# A minibinder for a Cytophagales DUF4440 domain-containing protein

The binder covered a largely hydrophobic helical face of the target, a DUF4440 domain-containing protein from Cytophagales, along with nearby acidic side chains and loops. Structures and binding outcomes here are a model's predictions, and none was measured in an experiment.

Target sequence: MSTHEIHPFIPYIAAILFKCEEVDIKQVLKNQVECWNSGDLECYMEGYWRSDQLMFVGKKGVTYGWESTLSMYQKSYPSKEKMGFLEMDIKDIYPLSEDYWFVIGQWKLTRSGDTPQGYFSLLFRMIDGEWKVVVDHSS

Starting binder, 69 residues: NNKKVNALIESIIELIKMMIKYKYPAEEGLEILDMAKRFADRRNVESKYQPEFKKLEKELKAQLEAEKQ

In silico complex, binder last:
């Protein structure tokens, strides 16, 4: 039996396990877009770690905590008209470890009067069997 | 979802069974089993598969000892 056949199984298994995680992380972001586009900010916030240690880094500074981040979104987007239609374009996604992934993407809102857009960097962490955003840096 | 996670773990378990049957090196089987156990733990489904994991681990460790003979 050839010794090189033994090694192909391990990289193959690693690849399919990481692919499973990549698909699930993309699904978290897809669910957030759907929540946003239905006008439901609390649904959108389900993608974030429900903890006082959640970090949201925006143009105005750093917001700590799930509740404070929700409040910030409610103030910035007080109506479905201000929320607009959200699109996300994932530019890069890669594992840092089995429990941490990093995502870079571009967001765009289509709404009456303007089309604001920007970039995001997200640190995802596996928490209690689910991928959650633990750091969001959006500009 | 849980269905996809469970199906993947069960497929890996079947791969390990085939590796045991066809006498692939036990060390590789043990490494793959450990990967499956860590994945199941991360996804909060390890308890569902713990009896099978224990059975496979015992079998692979016995095979590993036989290979050293």
């Amino acid at each position: 039996m050839s010794t090189h056949e033994i090694h192909p199984f391990i990289p193959y298994i690693a690849a399919i396990l990481f692919k499973c995680e990549e698909v699930d992380i993309k699904q978290v972001l897809k669910n957030q877009v759907e929540c946003w586009n239905s006008g439901d900010l609390e649904c959108y916030m389900e993608g974030y770690w429900r903890s006082d240690q959640l970090m949201f880094v925006g143009k105005k500074g750093v917001t700590y905590g799930w509740e404070s981040t929700l409040s910030m979104y409610q103030k910035s987007y007080p109506s479905k008209e201000k929320m607009g239609f959200l699109e996300m374009d994932i530019k890069d996604i890669y594992p840092l470890s089995e429990d941490y992934w990093f995502v870079i993407g571009q967001w765009k809102l289509t709404r009456s009067g303007d089309t604001p857009q920007g970039y995001f960097s997200l640190l995802f962490r596996m928490i209690d069997g689910e991928w959650k955003v633990v750091v969001d840096h959006s500009s | 979802n849980n269905k996809k996670v469970n199906a993947l773990i069960e497929s890996i378990i079947e791969l390990i069974k085939m590796m045991i049957k066809y006498k692939y090196p036990a060390e590789e089987g043990l490494e793959i089993l450990d990967m499956a156990k860590r994945f199941a733990d991360r996804r909060n489904v390890e308890s569902k598969y713990q009896p099978e994991f224990k059975k496979l681990e015992k079998e692979l460790k016995a095979q590993l000892e036989a290979e050293k003979q």

The binder's first two helices lay over target F9, I10, I13, A14, I16, L17 and C20, bordered by target E21, D24 and E98. In each round, a script mutated the best binder so far, called the reference, and the variant was compared with it.

## Round 1: K4R and K23N

With K4R and K23N, computed binding went up sharply, and the variant became the reference. On the binder's first helix, K4 had touched target C20 and formed a salt bridge with target D24. Arginine kept that bridge and rested against target V23. Binder loop position 23 had no steady contact before or after. Arginine's longer reach may have suited this edge, but neither mutation was tested alone.

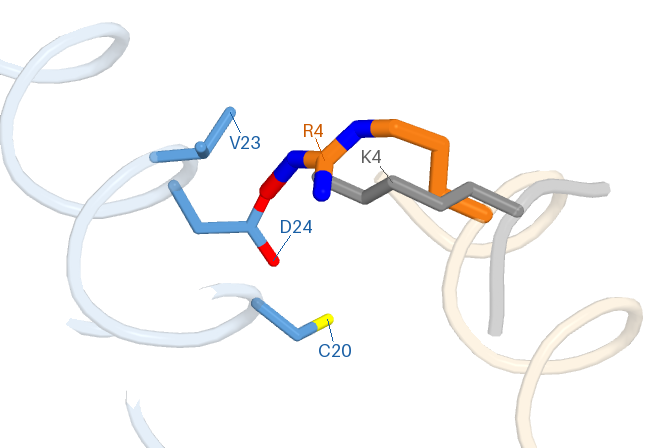
K4R beside target C20, V23 and D24, with the old side chain gray, the new one orange and target residues blue. Here and below, any dashes link polar atoms that lie close in one sampled model; the text follows the consensus of the predictions, so the two can differ.

## Round 2: R43I

R43I was expected to reduce affinity greatly. Binder R43, on the second helix, had formed salt bridges with target E21 and D24 while leaning on target M126. With isoleucine, the binder could not be placed reliably. A short, uncharged side chain cannot pair with those carboxylates, which probably cost the binder an anchor.

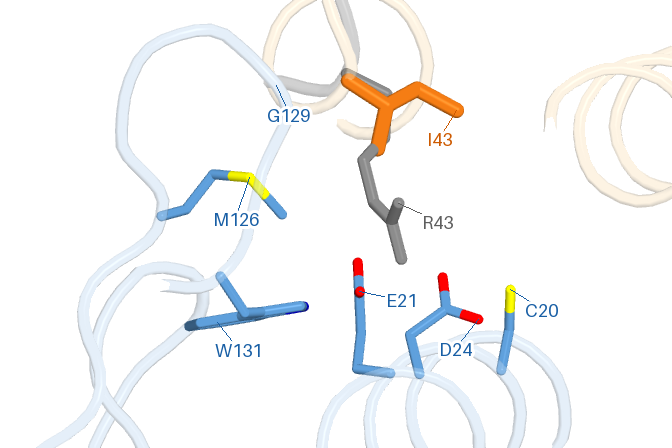
R43I, superimposed on the reference pose, with target E21, D24 and M126.

## Round 3: E31M and R43N

The predicted effect of E31M with R43N was strongly negative. Binder E31, on the second helix, had touched target I10, but the variant's binding position was too uncertain to give new contacts. Asparagine is polar yet lacks arginine's charge and reach, so losing R43 was again a plausible cause, though E31M may have contributed.

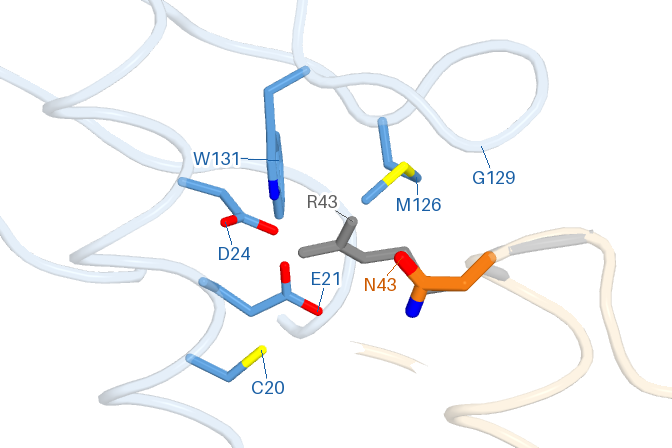
R43N, overlaid on the reference pose, near target E21, D24 and M126.

## Round 4: A36V

A36V outperformed the reference in silico and replaced it. Neither alanine nor valine at this second-helix position touched the target steadily. Elsewhere, binder E28 gained contact with target P8 and a hydrogen bond to the backbone of target I10. Valine may have adjusted the binder's internal packing, but its contacts offered no direct explanation.

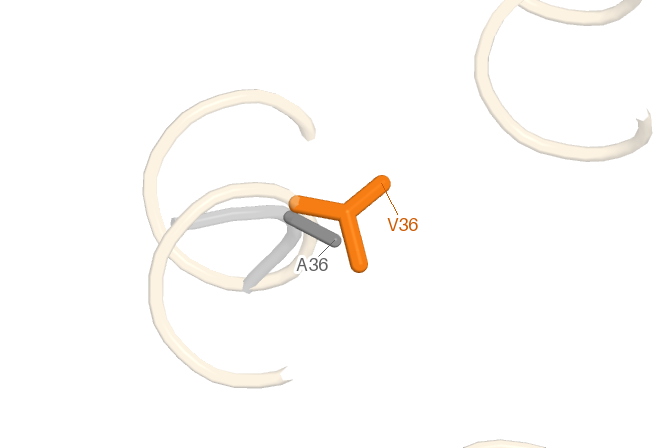
A36V, with no target residue close enough to be drawn.

## Round 5: Y22E and N44L

Y22E and N44L together were expected to enhance affinity, and both were carried forward. In the loop after the binder's second helix, N44 had only grazed target D128 and G129, whereas leucine settled against them. Position 22, on the binder's first helix, stayed off the target, and binder E28 lost its newly gained contacts. Leucine's closer fit was a plausible, though not isolated, source of the gain.

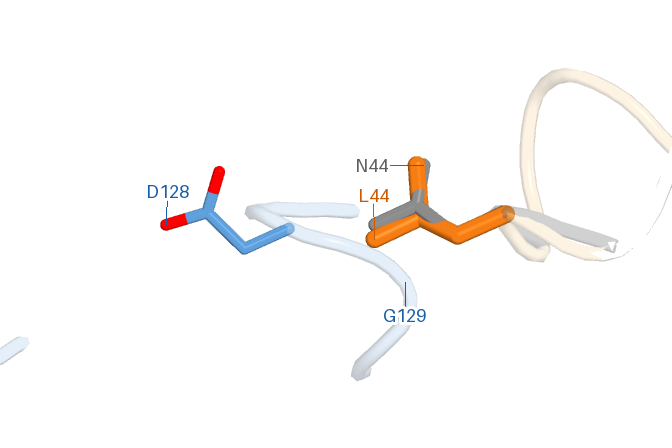
N44L beside target D128 and G129.

## Round 6: R42K and R43I

Computed binding dropped steeply with R42K and R43I. Binder R42, on the second helix, had lain against target E98 in a salt bridge, while binder R43 engaged target E21 and D24. No dependable binding position emerged. R43I had done the same alone, so lysine's effect could not be judged.

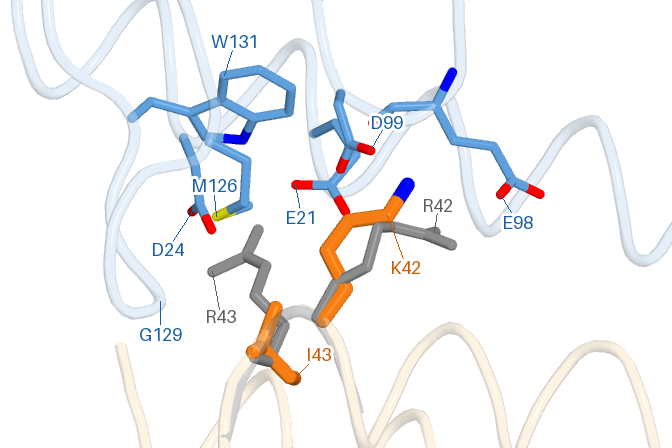
R42K and R43I, superimposed on the reference pose, with target E21, D24, E98 and D99.

## Round 7: I12R

I12R underperformed in silico by a wide margin. Binder I12, on the first helix, had nestled against target I13 and L17, and arginine kept only the I13 contact. A charged group was probably a poor match for the middle of this hydrophobic face.

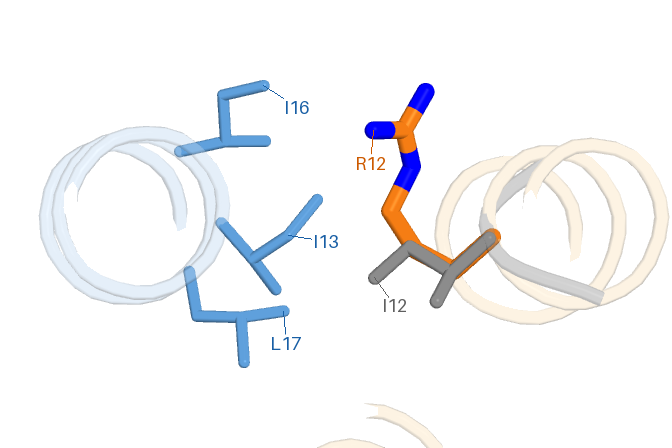
I12R with target I13, I16 and L17.

## Round 8: R42E

For R42E, the predicted effect was strongly negative. The salt bridge to target E98 disappeared, and the new glutamate sat near target E21, E98 and D99. Reversing the charge probably turned attraction into repulsion.

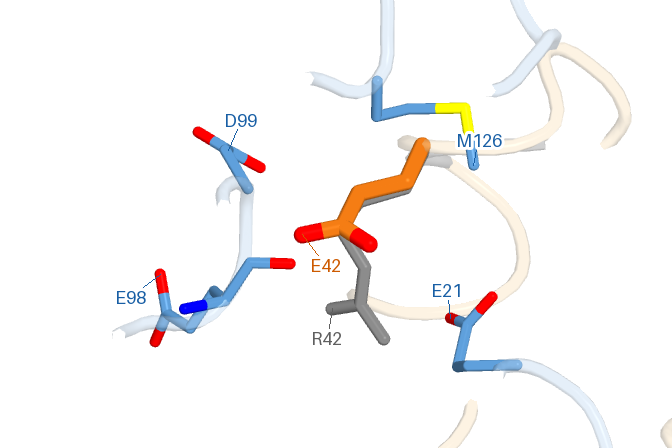
R42E among target E21, E98, D99 and M126.

## Round 9: E28F and R42M

The pair E28F and R42M was expected to reduce affinity substantially. Binder E28, early in the second helix, had touched target H7, F9 and I10 and hydrogen-bonded to the F9 backbone. Phenylalanine touched only H7, and binder I32 lost target F9. Methionine at 42 met target E98, D99 and M126 but could form no salt bridge. Either mutation could have been responsible.

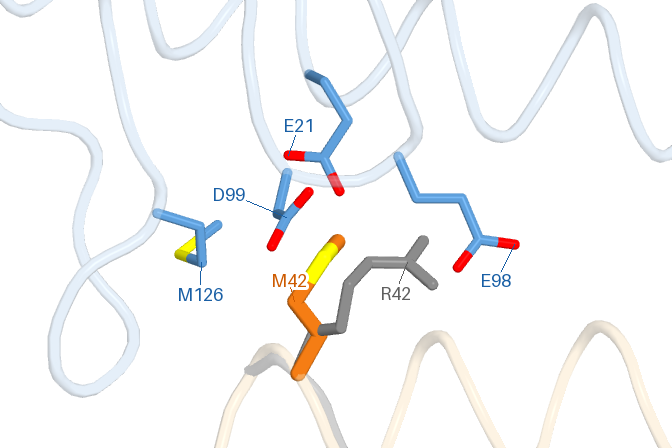
R42M near target E21, E98, D99 and M126.

## Round 10: E28M and L44F

Computed binding went down with E28M and L44F. Methionine kept target F9 and I10 but lost H7 and the backbone hydrogen bond. Phenylalanine at 44 kept target D128 but lost G129, perhaps fitting that loop less well than leucine. Binder R42 gained a salt bridge with target E21, evidently without making up the difference.

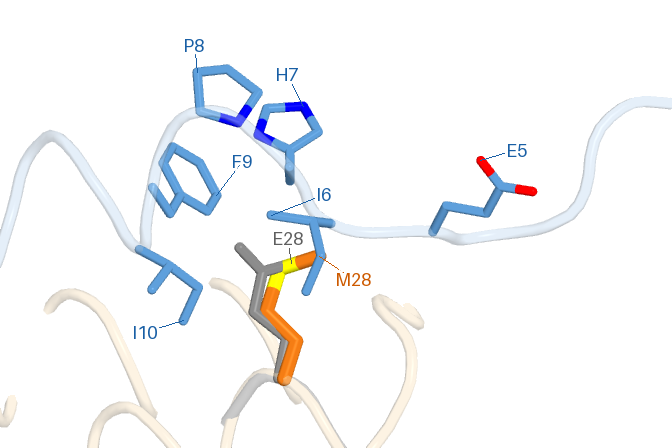
E28M alongside target H7, F9 and I10.

## Round 11: F39Y

F39Y fell far short of the reference in silico. Binder F39, on the second helix, had covered target L17, C20 and E21, but tyrosine retained only L17. Its added hydroxyl may have prevented a close fit. The drop came despite new bonds from binder R42 to target E21, D99 and the E98 backbone.

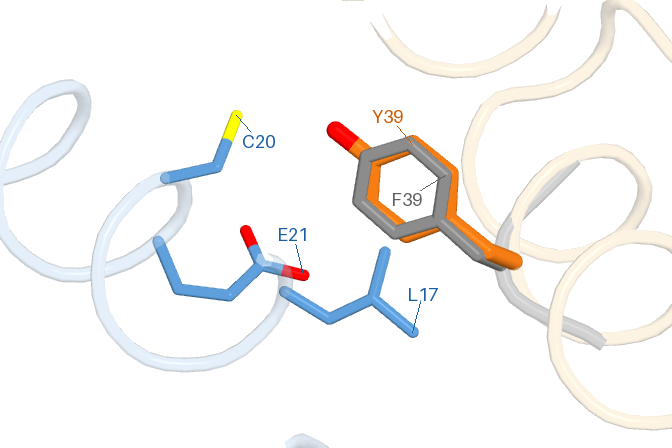
F39Y with target L17, C20 and E21.

## Round 12: E31D and R42Q

E31D with R42Q had a negative predicted effect. Aspartate still touched target I10. Glutamine hydrogen-bonded to target D99 and the E98 backbone and touched target M126, but the salt bridge was gone. Binder I12 also lost target L17. Neutral hydrogen bonds may have been a poor substitute for arginine's charge, though the mutations were not separated.

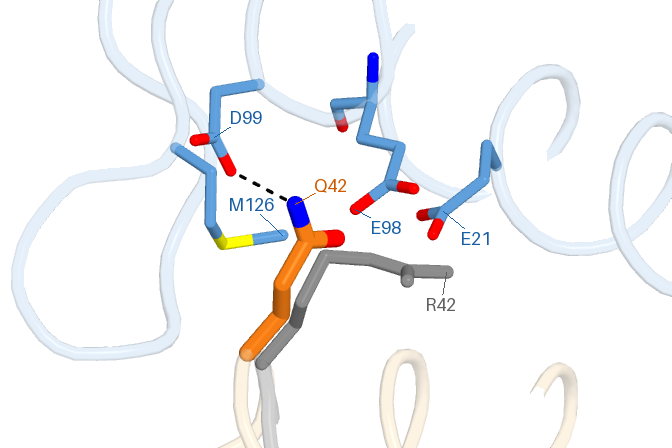
R42Q among target E21, E98, D99 and M126.

## Round 13: M35P and R42K

Combining M35P and R42K was expected to reduce affinity severely. Binder M35, midway along the second helix, had spanned target I13, A14 and L17. Proline merely brushed L17, and binder I12 lost that residue. Lysine formed salt bridges with target E21 and D99, hydrogen-bonded to the target's E98 backbone and touched its M126. Proline, short and prone to disrupting helices, was the likelier cause, without proof.

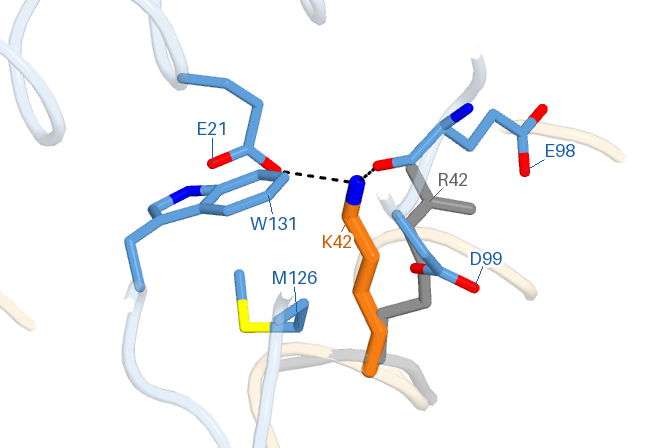
R42K near target E21, E98, D99 and M126.

## Round 14: Y24W and L44Y

Y24W and L44Y together underperformed in silico. In the loop between the binder's first two helices, tryptophan kept tyrosine's contact with target F9 and added P8. Tyrosine at 44 touched and hydrogen-bonded to target D128 but, like phenylalanine earlier, lost G129. This hinted that a ring suited position 44 poorly, although both rings came with another mutation.

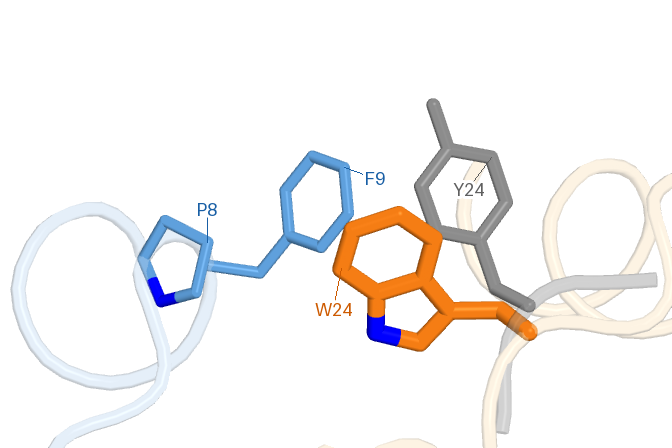
Y24W beside target P8 and F9.

## Round 15: R4Y and M35V

Computed binding fell a long way with R4Y and M35V. Tyrosine held none of arginine's contacts with target V23, D24 or the C20 backbone. Valine, shorter than methionine, only skimmed target I13 and L17. Binder R42 gained salt bridges with target E21 and D99, but these apparently could not offset losses at both the edge and the center.

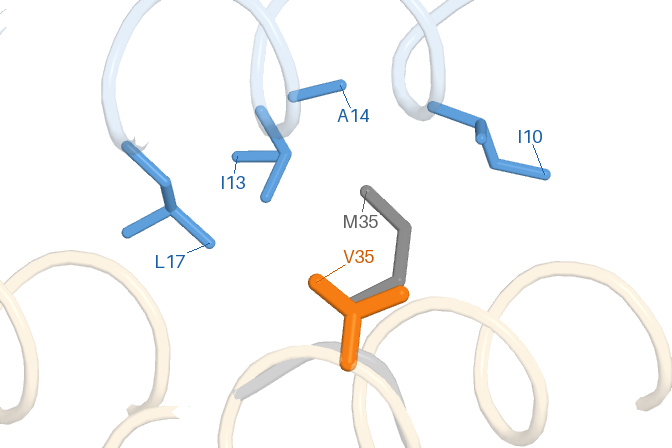
M35V facing target I10, I13, A14 and L17.

## Round 16: E28T

The predicted effect of E28T was about neutral, and the reference stayed. Threonine kept target I10 but gave up H7, F9 and the backbone hydrogen bond, while binder M35 gained contact with target I10. The glutamate's extra contacts therefore seemed dispensable.

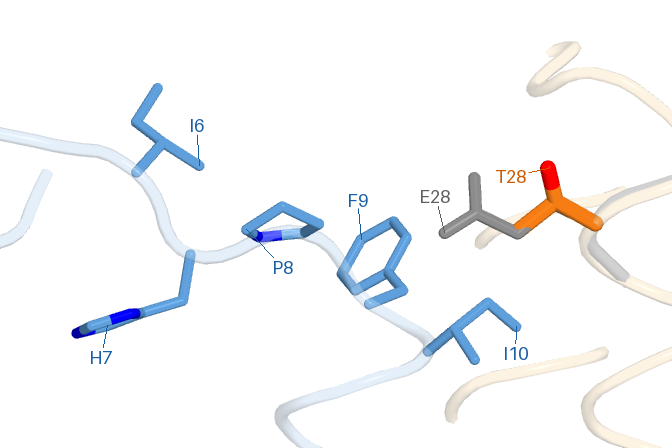
E28T near target H7, F9 and I10.

## Round 17: E28W and M35E

E28W with M35E underperformed badly in silico. Tryptophan lay against target H7, P8 and F9, with a backbone hydrogen bond to H7. Glutamate at 35 lost methionine's hydrophobic contacts and sat near the like-charged target E98. Binder I12 lost target L17 and binder L15 lost target I13, although binder R42 gained bridges to target E21 and D99. The new charge may have unsettled the hydrophobic center, but tryptophan's share was unknown.

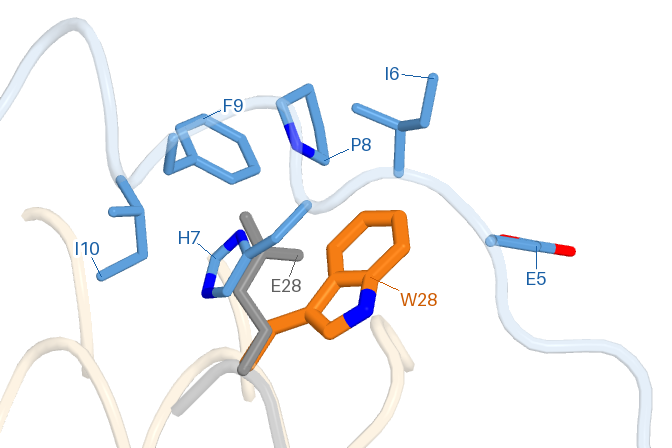
E28W alongside target H7, P8 and F9.

## Round 18: P25K and E28D

P25K and E28D left computed binding essentially unchanged, and neither was kept. Binder loop residue P25 had made no steady contact, and lysine only grazed target E5 and I6. Aspartate touched target I6 and I10, without the hydrogen bond to F9. This edge again seemed tolerant of a small polar residue.

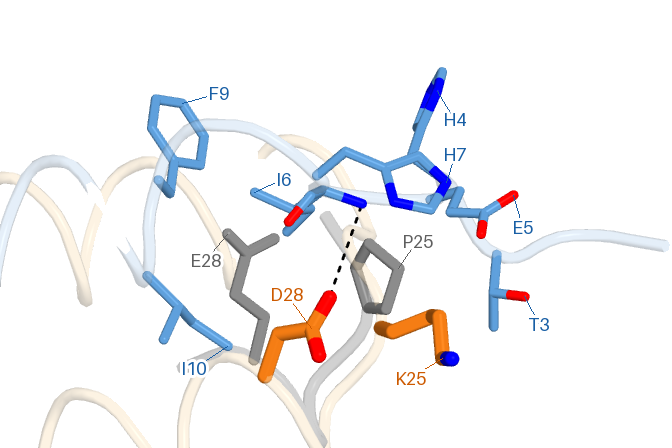
P25K and E28D with target E5, I6, F9 and I10.

## Round 19: E31M and F39V

E31M with F39V had a strongly negative predicted effect. Methionine kept target I10 and added H7, and binder E28 regained target P8 and its bond to the I10 backbone. However, valine reached only target L17, and binder I12 lost that residue. As with F39Y, target C20 and E21 lost their contact with position 39, which made F39V the likelier, though unconfirmed, cause.

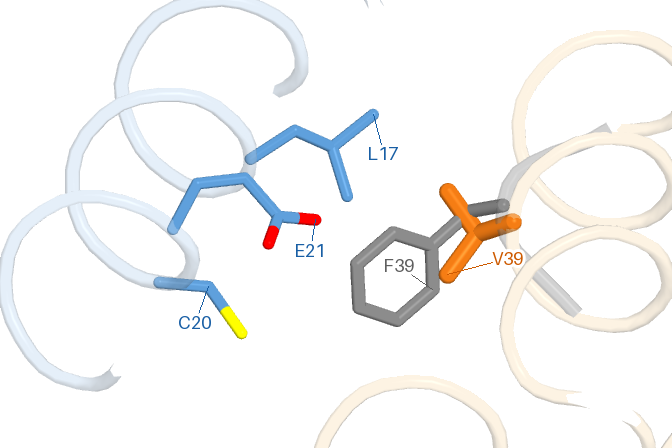
F39V with target L17, C20 and E21.

## The final design

The best design came from round 5 and carried K4R, Y22E, K23N, A36V and N44L. It far outperformed the starting binder in silico, with a confidently predicted interface.

Final sequence: NNKRVNALIESIIELIKMMIKENYPAEEGLEILDMVKRFADRRLVESKYQPEFKKLEKELKAQLEAEKQ

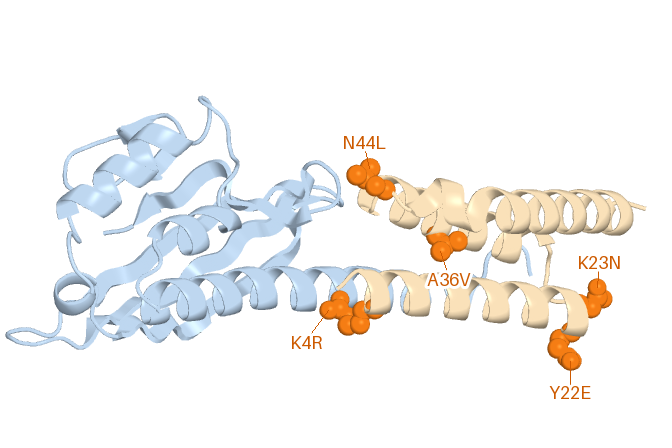
The final complex, with the target pale blue, the binder pale orange and side chains differing from the start as orange spheres.

## What the target wants from a binder

The predictions favored hydrophobic cover from target F9 to C20, supplied by binder I12, M35 and F39 together with L8, L15, M19 and I32, which were never mutated. At the acidic border, they favored arginines: binder R43 for target E21 and D24, R42 for target E98, and probably R4 for target D24. Valine was preferred to alanine at binder position 36, and leucine seemed best at 44, against target D128 and G129. Binder position 28 tolerated small polar side chains.

The predictions argued against charge at binder position 12, tyrosine at 39, an acid at 42 and isoleucine at 43. Less certainly, because these came in pairs, they disfavored short or acidic residues at 35, valine at 39, neutral residues at 42, asparagine at 43 and aromatic rings at 4 or 44. Extra salt bridges at the border did not rescue variants that had lost hydrophobic contact at the center.